A tryptophan sits in a loop of this binding site, which also includes strands bearing glutamates, arginines and hydrophobic side chains. The target is [ribosomal protein bS18]-alanine N-acetyltransferase from Rhodobacterales, and the binder is a nanobody. All structures and outcomes here are computed predictions, with no experimental check.

Target sequence: MTPAALAALHTLCFKTPRPWSEEEFAAFQQSAGVFLCARDAGFALGRIMLDEAELLTIAVDPDRQRAGHGRQLMHAYEAEARIRGATTSFLEVSAENDAARALYESCGYAQVGRRRGYYRSPDGKRIDALVFSRRLDTSSPRDGVASAAS

Starting nanobody: QVQLVESGGGLVQPGGSLRLSCVASGFTFPPDVRWRMGWFRQAPGKEREGLSLISLGGDGQTSYSDSVKGRFTISRDNAKNTVYLQMNSLKPEDTAVYYCVALRQNPGSFKRYWGQGTQVTVSS

Structure prediction before any mutation:
Amino acid sequence: MTPAALAALHTLCFKTPRPWSEEEFAAFQQSAGVFLCARDAGFALGRIMLDEAELLTIAVDPDRQRAGHGRQLMHAYEAEARIRGATTSFLEVSAENDAARALYESCGYAQVGRRRGYYRSPDGKRIDALVFSRRLDTSSPRDGVASAAS
Amino acid sequence: QVQLVESGGGLVQPGGSLRLSCVASGFTFPPDVRWRMGWFRQAPGKEREGLSLISLGGDGQTSYSDSVKGRFTISRDNAKNTVYLQMNSLKPEDTAVYYCVALRQNPGSFKRYWGQGTQVTVSS
């Protein structure tokens, strides 16, 4: 996907945090450790640093969201992160983004932190960010996935 | 202006320990900006290698390279704007210039700030 295509899809998916521009995507793709996992319905952008991966953003075409594409992108991101030597993955998500939180919990992520007032909505409201993390150096525990989804 | 000042380098025997310090100045830690600090090193004739990072925000998440995992420990004192690297079980291959780094990780942008470096020499 081109930076223009990434920005176009990101704009359809995000208001808070604000969507990223074409120029910002181009700059990220040139940054050390950044990688893109693209599929037909969307993309995930990750960054590896030492033994840690960060999910920078994930976007699924709004017209195609009910077909498991979010989980597919998360699996692709995690597989690439493992190849690059990550043993831990983390991400930050708006406390108000229930759909994204549910996705991450279904993928075995758990909340490990909170940043009070981290995001600013277009109307000036401050919104907390939740920090989620998952270990990548273990197979998914069969029972742990169900309890992480609460 | 961001400034990073390292200290604590020197000469040490194999198996010994050192503690590096990095004092940061010239920036604040607002809650809507994500900062990490940490350590890189550069041995003669080699590329600069990342060693450890720590989040300055409330989660305090740490990360390590495989080459130092288990021997080096990163920590922070936010009241002093200081990050430490405790280096144990030092080996001759740890000989390098050690650089403090500060990373500003805002969405859509990324900025690195470097210290001047401190020499660590592991030799008998």

Numbering is sequential along each chain and follows no antibody scheme. Each variant is made from, and compared with, the best design so far, called the template.

## Variant 1: positions 55 and 108

The substitutions are S to Y at position 55 in CDR2 and G to D at position 108 in CDR3. The starting nanobody has no reliable placement on the target, so neither old residue has assignable contacts. Predicted binding is weaker. The variant cannot be placed either, leaving the decline unexplained, and the start remains the template.

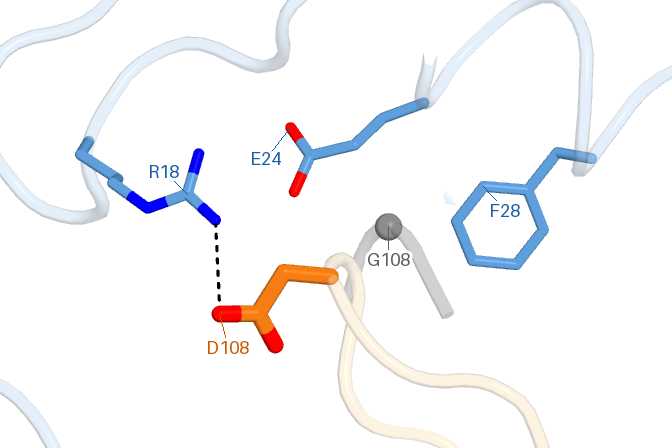
G to D at position 108, with the old side chain gray, the new one orange, and target R18, E24 and F28 blue. In every panel, a dashed line is a polar contact in that particular model; the description keeps to bonds found in a majority of the models.

## Variant 2: position 61

CDR2 changes from Q to R at position 61, where the glutamine's contacts are unknown. By the model, this variant is far more likely to bind, and it becomes the template. A defined complex appears, with R61 lying against target E52 and F90 and forming a salt bridge to E52. Arginine probably suits this spot by offering both a long stem and a charged tip, despite the like charge of target R115 nearby.

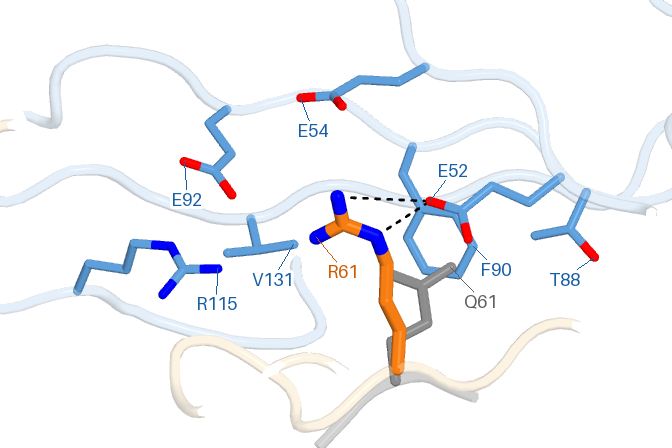
Q to R at position 61, with target E52, F90 and R115.

## Variant 3: position 34

This variant has R to Y at position 34 in CDR1. The arginine forms salt bridges with target E54 and E92 and rests against E92, R115 and Y118, close to the positive charges of R47 and R115. Predicted binding is much weaker, and R34 stays. The model no longer settles on a complex, plausibly because a neutral ring cannot replace a charge shared between two glutamates.

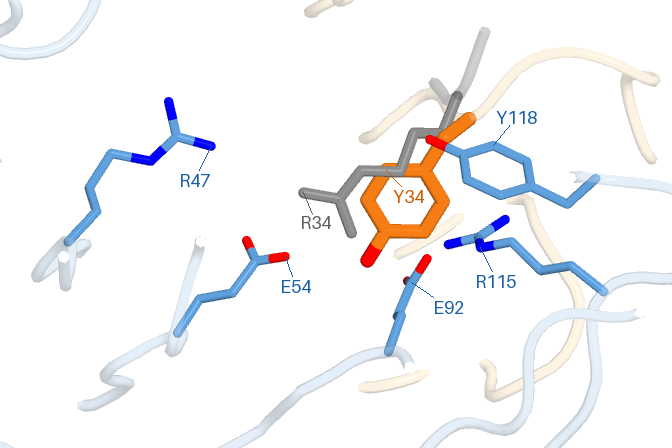
R to Y at position 34, laid onto the template's pose, with target E54, E92 and Y118.

## Variant 4: positions 61 and 108

R to W at position 61 comes with G to F at position 108. R61 contacts target E52 and F90, while G108 only grazes target E24, A27 and F28. The model rates the pair far less likely to bind, and neither is kept. Placement becomes uncertain. The lost salt bridge or the bulk of either ring could be responsible.

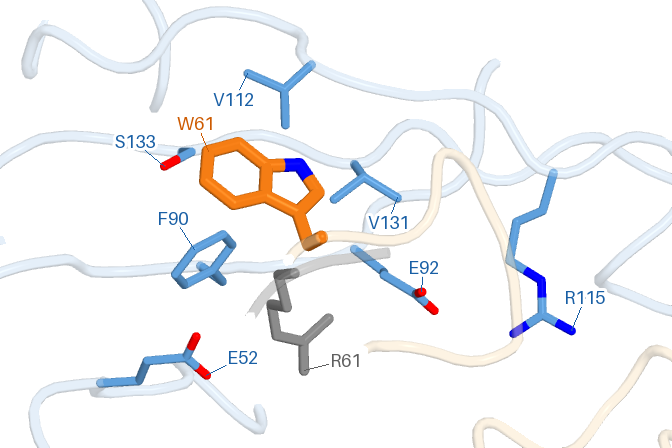
R to W at position 61, with target E52, F90 and R115.

## Variant 5: positions 32 and 36

CDR1 takes D to L at position 32 and R to L at position 36. D32 brushes target Y118, and R36 forms a salt bridge with target E52. Predicted binding weakens sharply, so the template stands. The leucines have no dependable contacts. Replacing two charges with hydrophobic groups may cost electrostatic attraction or alter the loop, but neither substitution can be singled out.

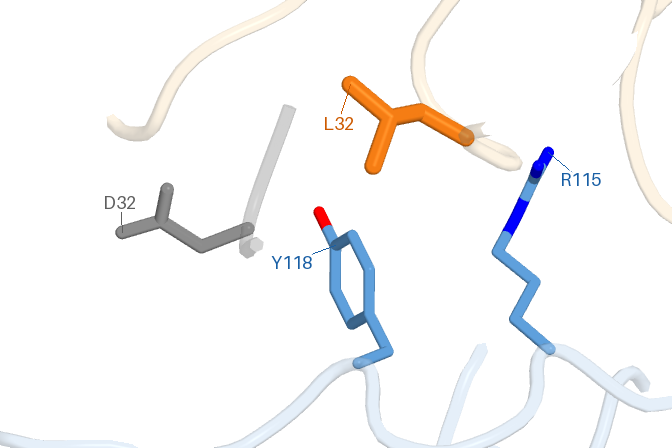
D to L at position 32, laid onto the template's pose, with target R115 and Y118.

## Variant 6: position 103

The substitution is L to E at position 103 in CDR3, where the leucine lies against target M49. Predicted binding is about the same, and the template is retained. E103 forms a salt bridge with target R47, which is now near binder R112 and no longer near binder R34. The new ion pair may simply offset the lost hydrophobic contact.

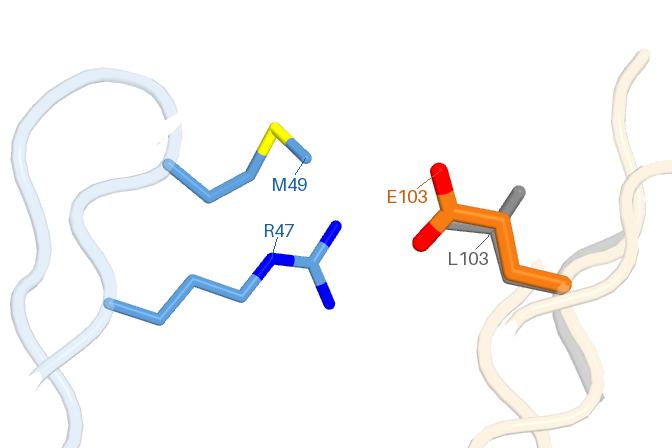
L to E at position 103, with target R47 and M49.

## Variant 7: positions 61 and 105

R to H at position 61 is paired with Q to W at position 105 in CDR3. R61 engages target E52 and F90, and Q105 hydrogen-bonds to target R47. This variant is much less likely to bind, by the model, and is set aside. No trustworthy complex emerges. Two polar interactions are disturbed at once, and the large tryptophan may also be hard to accommodate.

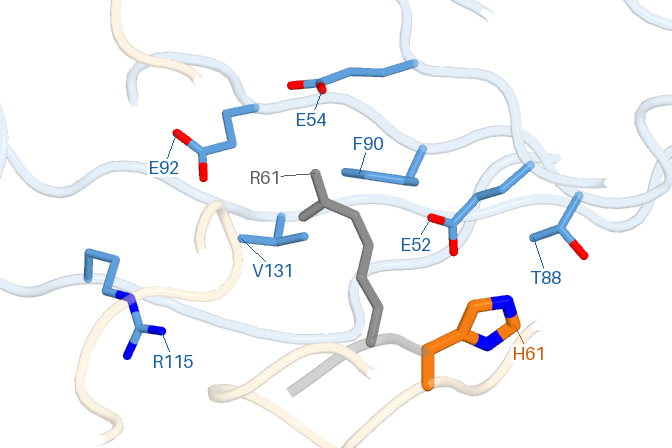
R to H at position 61, with target E52, E54 and F90.

## Variant 8: position 53

In CDR2, L to M at position 53 replaces a side chain resting on target M49 and L50. Predicted binding is weaker, so leucine stays. Methionine touches the same two residues, and the contacts do not explain the difference. One possibility is that its more flexible chain costs more to hold in place.

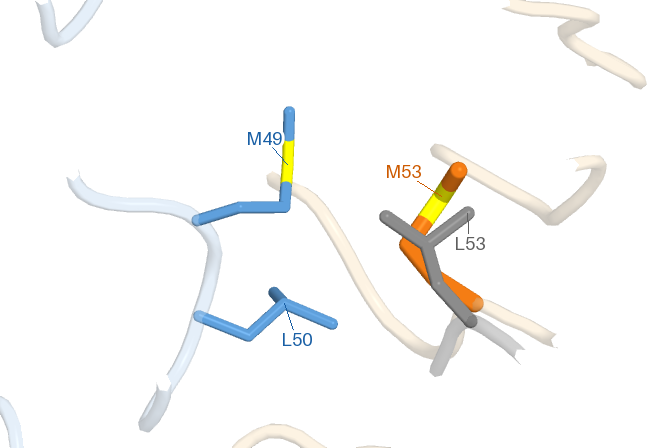
L to M at position 53, with target M49 and L50.

## Variant 9: position 36

R to W at position 36 removes an arginine that pairs with target E52. The model finds the variant about as likely to bind, and R36 is retained. The tryptophan leans on target M49, so hydrophobic contact may compensate for the missing charge. This salt bridge appears replaceable, which suggests that its loss is not the whole explanation for variant 5.

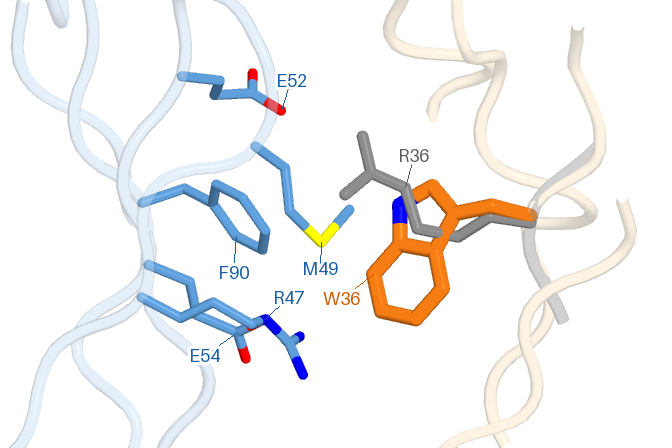
R to W at position 36, with target M49 and E52.

## Variant 10: position 61

Here R to H at position 61 is made alone, replacing the arginine that meets target E52 and F90. Predicted binding is essentially unchanged, and the template keeps R61. Histidine hydrogen-bonds to target E52, apparently an adequate substitute for the salt bridge. The loss in variant 7 therefore points to the tryptophan at position 105, alone or in combination with histidine.

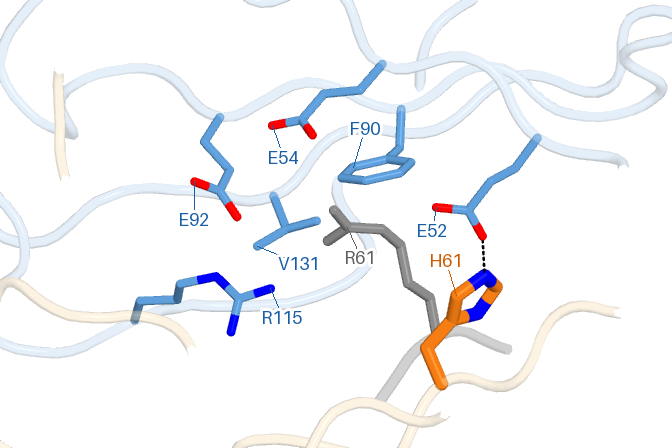
R to H at position 61, with target E52, F90 and R115.

## Variant 11: positions 53 and 61

This variant combines L to I at position 53 with R to I at position 61. L53 contacts target M49 and L50, and R61 contacts target E52 and F90. Predicted binding holds level, and neither substitution is adopted.

I53 keeps both of leucine's partners, while I61 keeps only target F90. Binder R34 also reaches F90, binder D59 gains a salt bridge with target R115, and binder R36 comes near target R47. Position 61 evidently can do without a charge here, perhaps because packing and the rearranged contacts compensate.

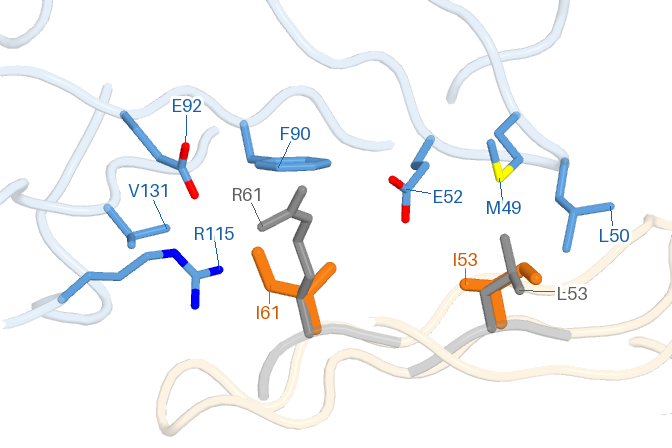
R to I at position 61 and L to I at position 53, with target M49, L50, E52 and F90.

## Variant 12: position 57

G to H at position 57 adds a side chain where CDR2 only skims target R115. By the model, binding is neither more nor less likely, and the template is unchanged. H57 rests against R115. Binder R36 gains contact with target F90 and a salt bridge to E54, and binder F110 meets target S31. Additional contacts do not necessarily improve a prediction.

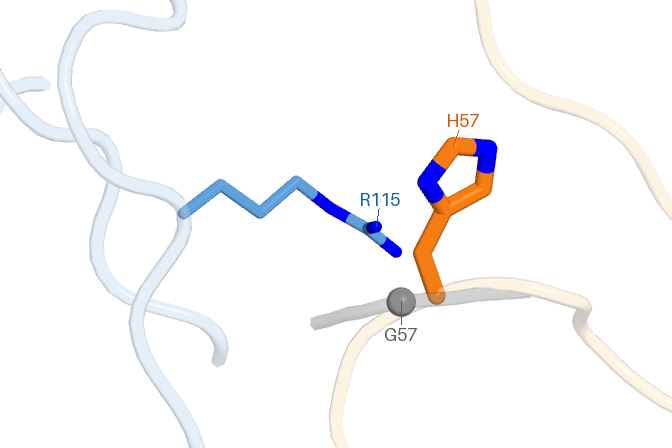
G to H at position 57, with target R115.

## Variant 13: positions 59 and 61

CDR2 receives D to N at position 59 and R to D at position 61. D59 touches target V112, while R61 lies on target F90 and pairs with E52. Predicted binding is far weaker, and both are dropped. The nanobody has no reliable placement. A short, negative side chain at 61 would likely repel target E52 and offer F90 little, though position 59 may contribute too.

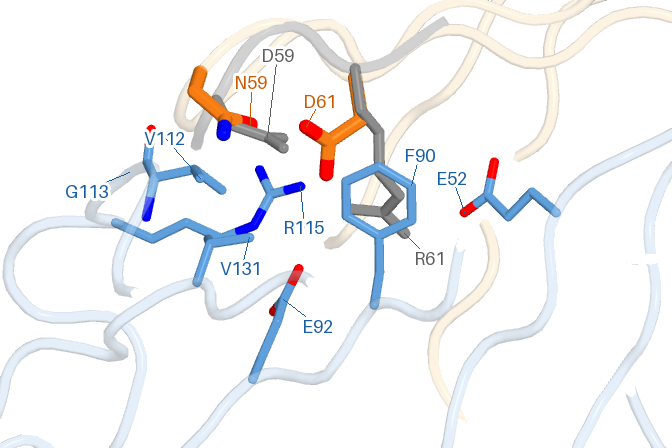
R to D at position 61 and D to N at position 59, laid onto the template's pose, with target E52, F90 and V112.

## Variant 14: positions 103 and 110

In CDR3, L to E at position 103 joins F to L at position 110. The old residues lie against target M49 and R47, respectively. Predicted binding is stronger, and both substitutions enter the template.

E103 forms a salt bridge with target R47, and L110 contacts both R47 and target F28. Binder R36 and R112 now lie near R47, while binder R34 no longer does. Since E103 alone is neutral in variant 6, the gain seems to need L110, either by itself or with E103. The smaller leucine may fit this surface better than a rigid ring.

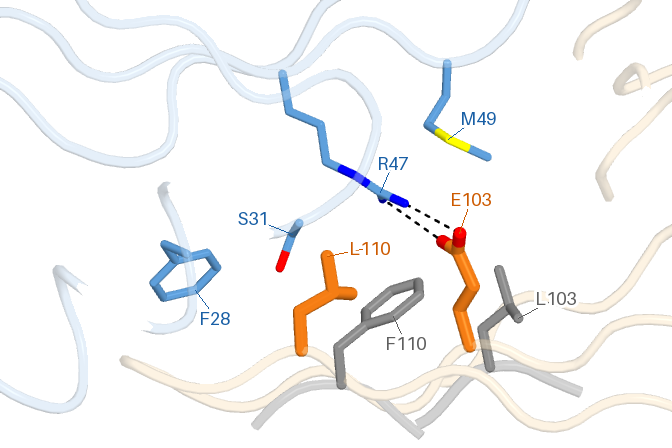
F to L at position 110 and L to E at position 103, with target F28, R47 and M49.

## Variant 15: positions 57 and 108

The substitutions are G to D at position 57 and G to Y at position 108. G57 has no persistent contact in this template, and G108 lightly touches target W20, E24 and F28. The model makes this variant far more likely to bind, and both are carried forward.

D57 forms a salt bridge with target R115. Y108 lies against target R18, W20 and E24 and hydrogen-bonds to the R18 backbone. Further hydrogen bonds link the binder's P107 backbone to target W20 and binder R34 to target Y118, although R34 loses its packing against target E92. Both new side chains plausibly use surface that glycine leaves unoccupied, but their contributions cannot be separated.

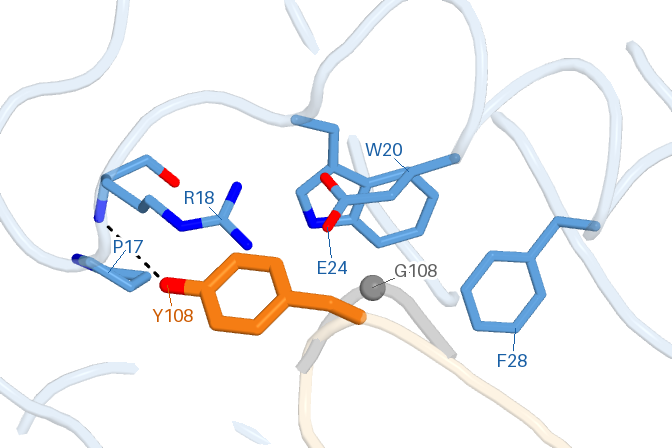
G to Y at position 108, with target R18, W20 and E24.

## Variant 16: positions 58 and 112

G to D at position 58 in CDR2 accompanies R to I at position 112 in CDR3. G58 has no lasting contact, and binder R112 sits near the like charge of target R47. Predicted binding hardly moves, so the template stays. D58 finds no steady partner, and I112 just brushes R47. Binder S63 gains contact with target E52, while binder Y64 loses a backbone hydrogen bond to target D51. The repulsion removed may be minor, or offset by these shifts.

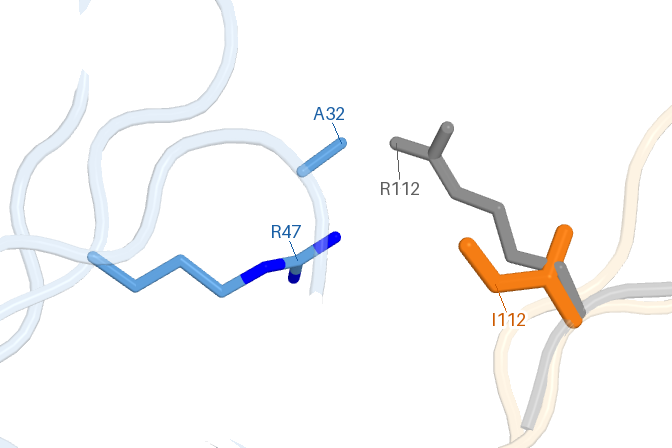
R to I at position 112, with target A32 and R47.

## The best design and what the target wants

Variant 15 is the best overall, with much stronger predicted binding than the start and a confidently modelled interface. It differs from the start by D57, R61, E103, Y108 and L110.

Final nanobody: QVQLVESGGGLVQPGGSLRLSCVASGFTFPPDVRWRMGWFRQAPGKEREGLSLISLDGDGRTSYSDSVKGRFTISRDNAKNTVYLQMNSLKPEDTAVYYCVAERQNPYSLKRYWGQGTQVTVSS

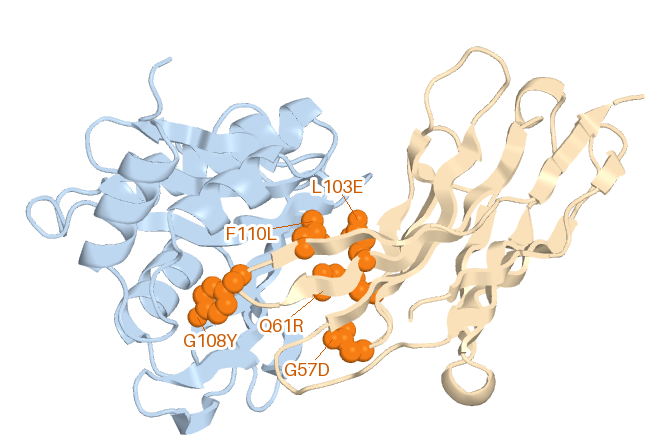
The whole final complex, with the target pale blue, the binder pale orange, and side chains that differ from the start as orange spheres.

The predictions favor a binder that matches the mixed charges on the target's strands. Binder R34 pairs with target E54 and E92, and binder R36 and R61 pair with target E52. Position 36 also tolerates tryptophan. Position 61 accepts histidine, or isoleucine alongside I53, suggesting that it needs a side chain that engages target E52 or F90. Acidic residues at 57 and 103 meet target R115 and R47, although each improves the prediction only as part of a pair.

Around these charges, the favored design places leucine at 53 on target M49 and L50, tyrosine at 108 against the target's W20 loop, and leucine at 110 on target F28 and R47. Framework residues Y64 and K69 hold target D51, though neither is varied.

The predictions argue against tyrosine at 34, methionine at 53 and glutamine at 61. From paired substitutions, and so less certainly, they also disfavor aspartate or tryptophan at 61, tryptophan at 105, leucines at both 32 and 36, and tyrosine at 55 with aspartate at 108.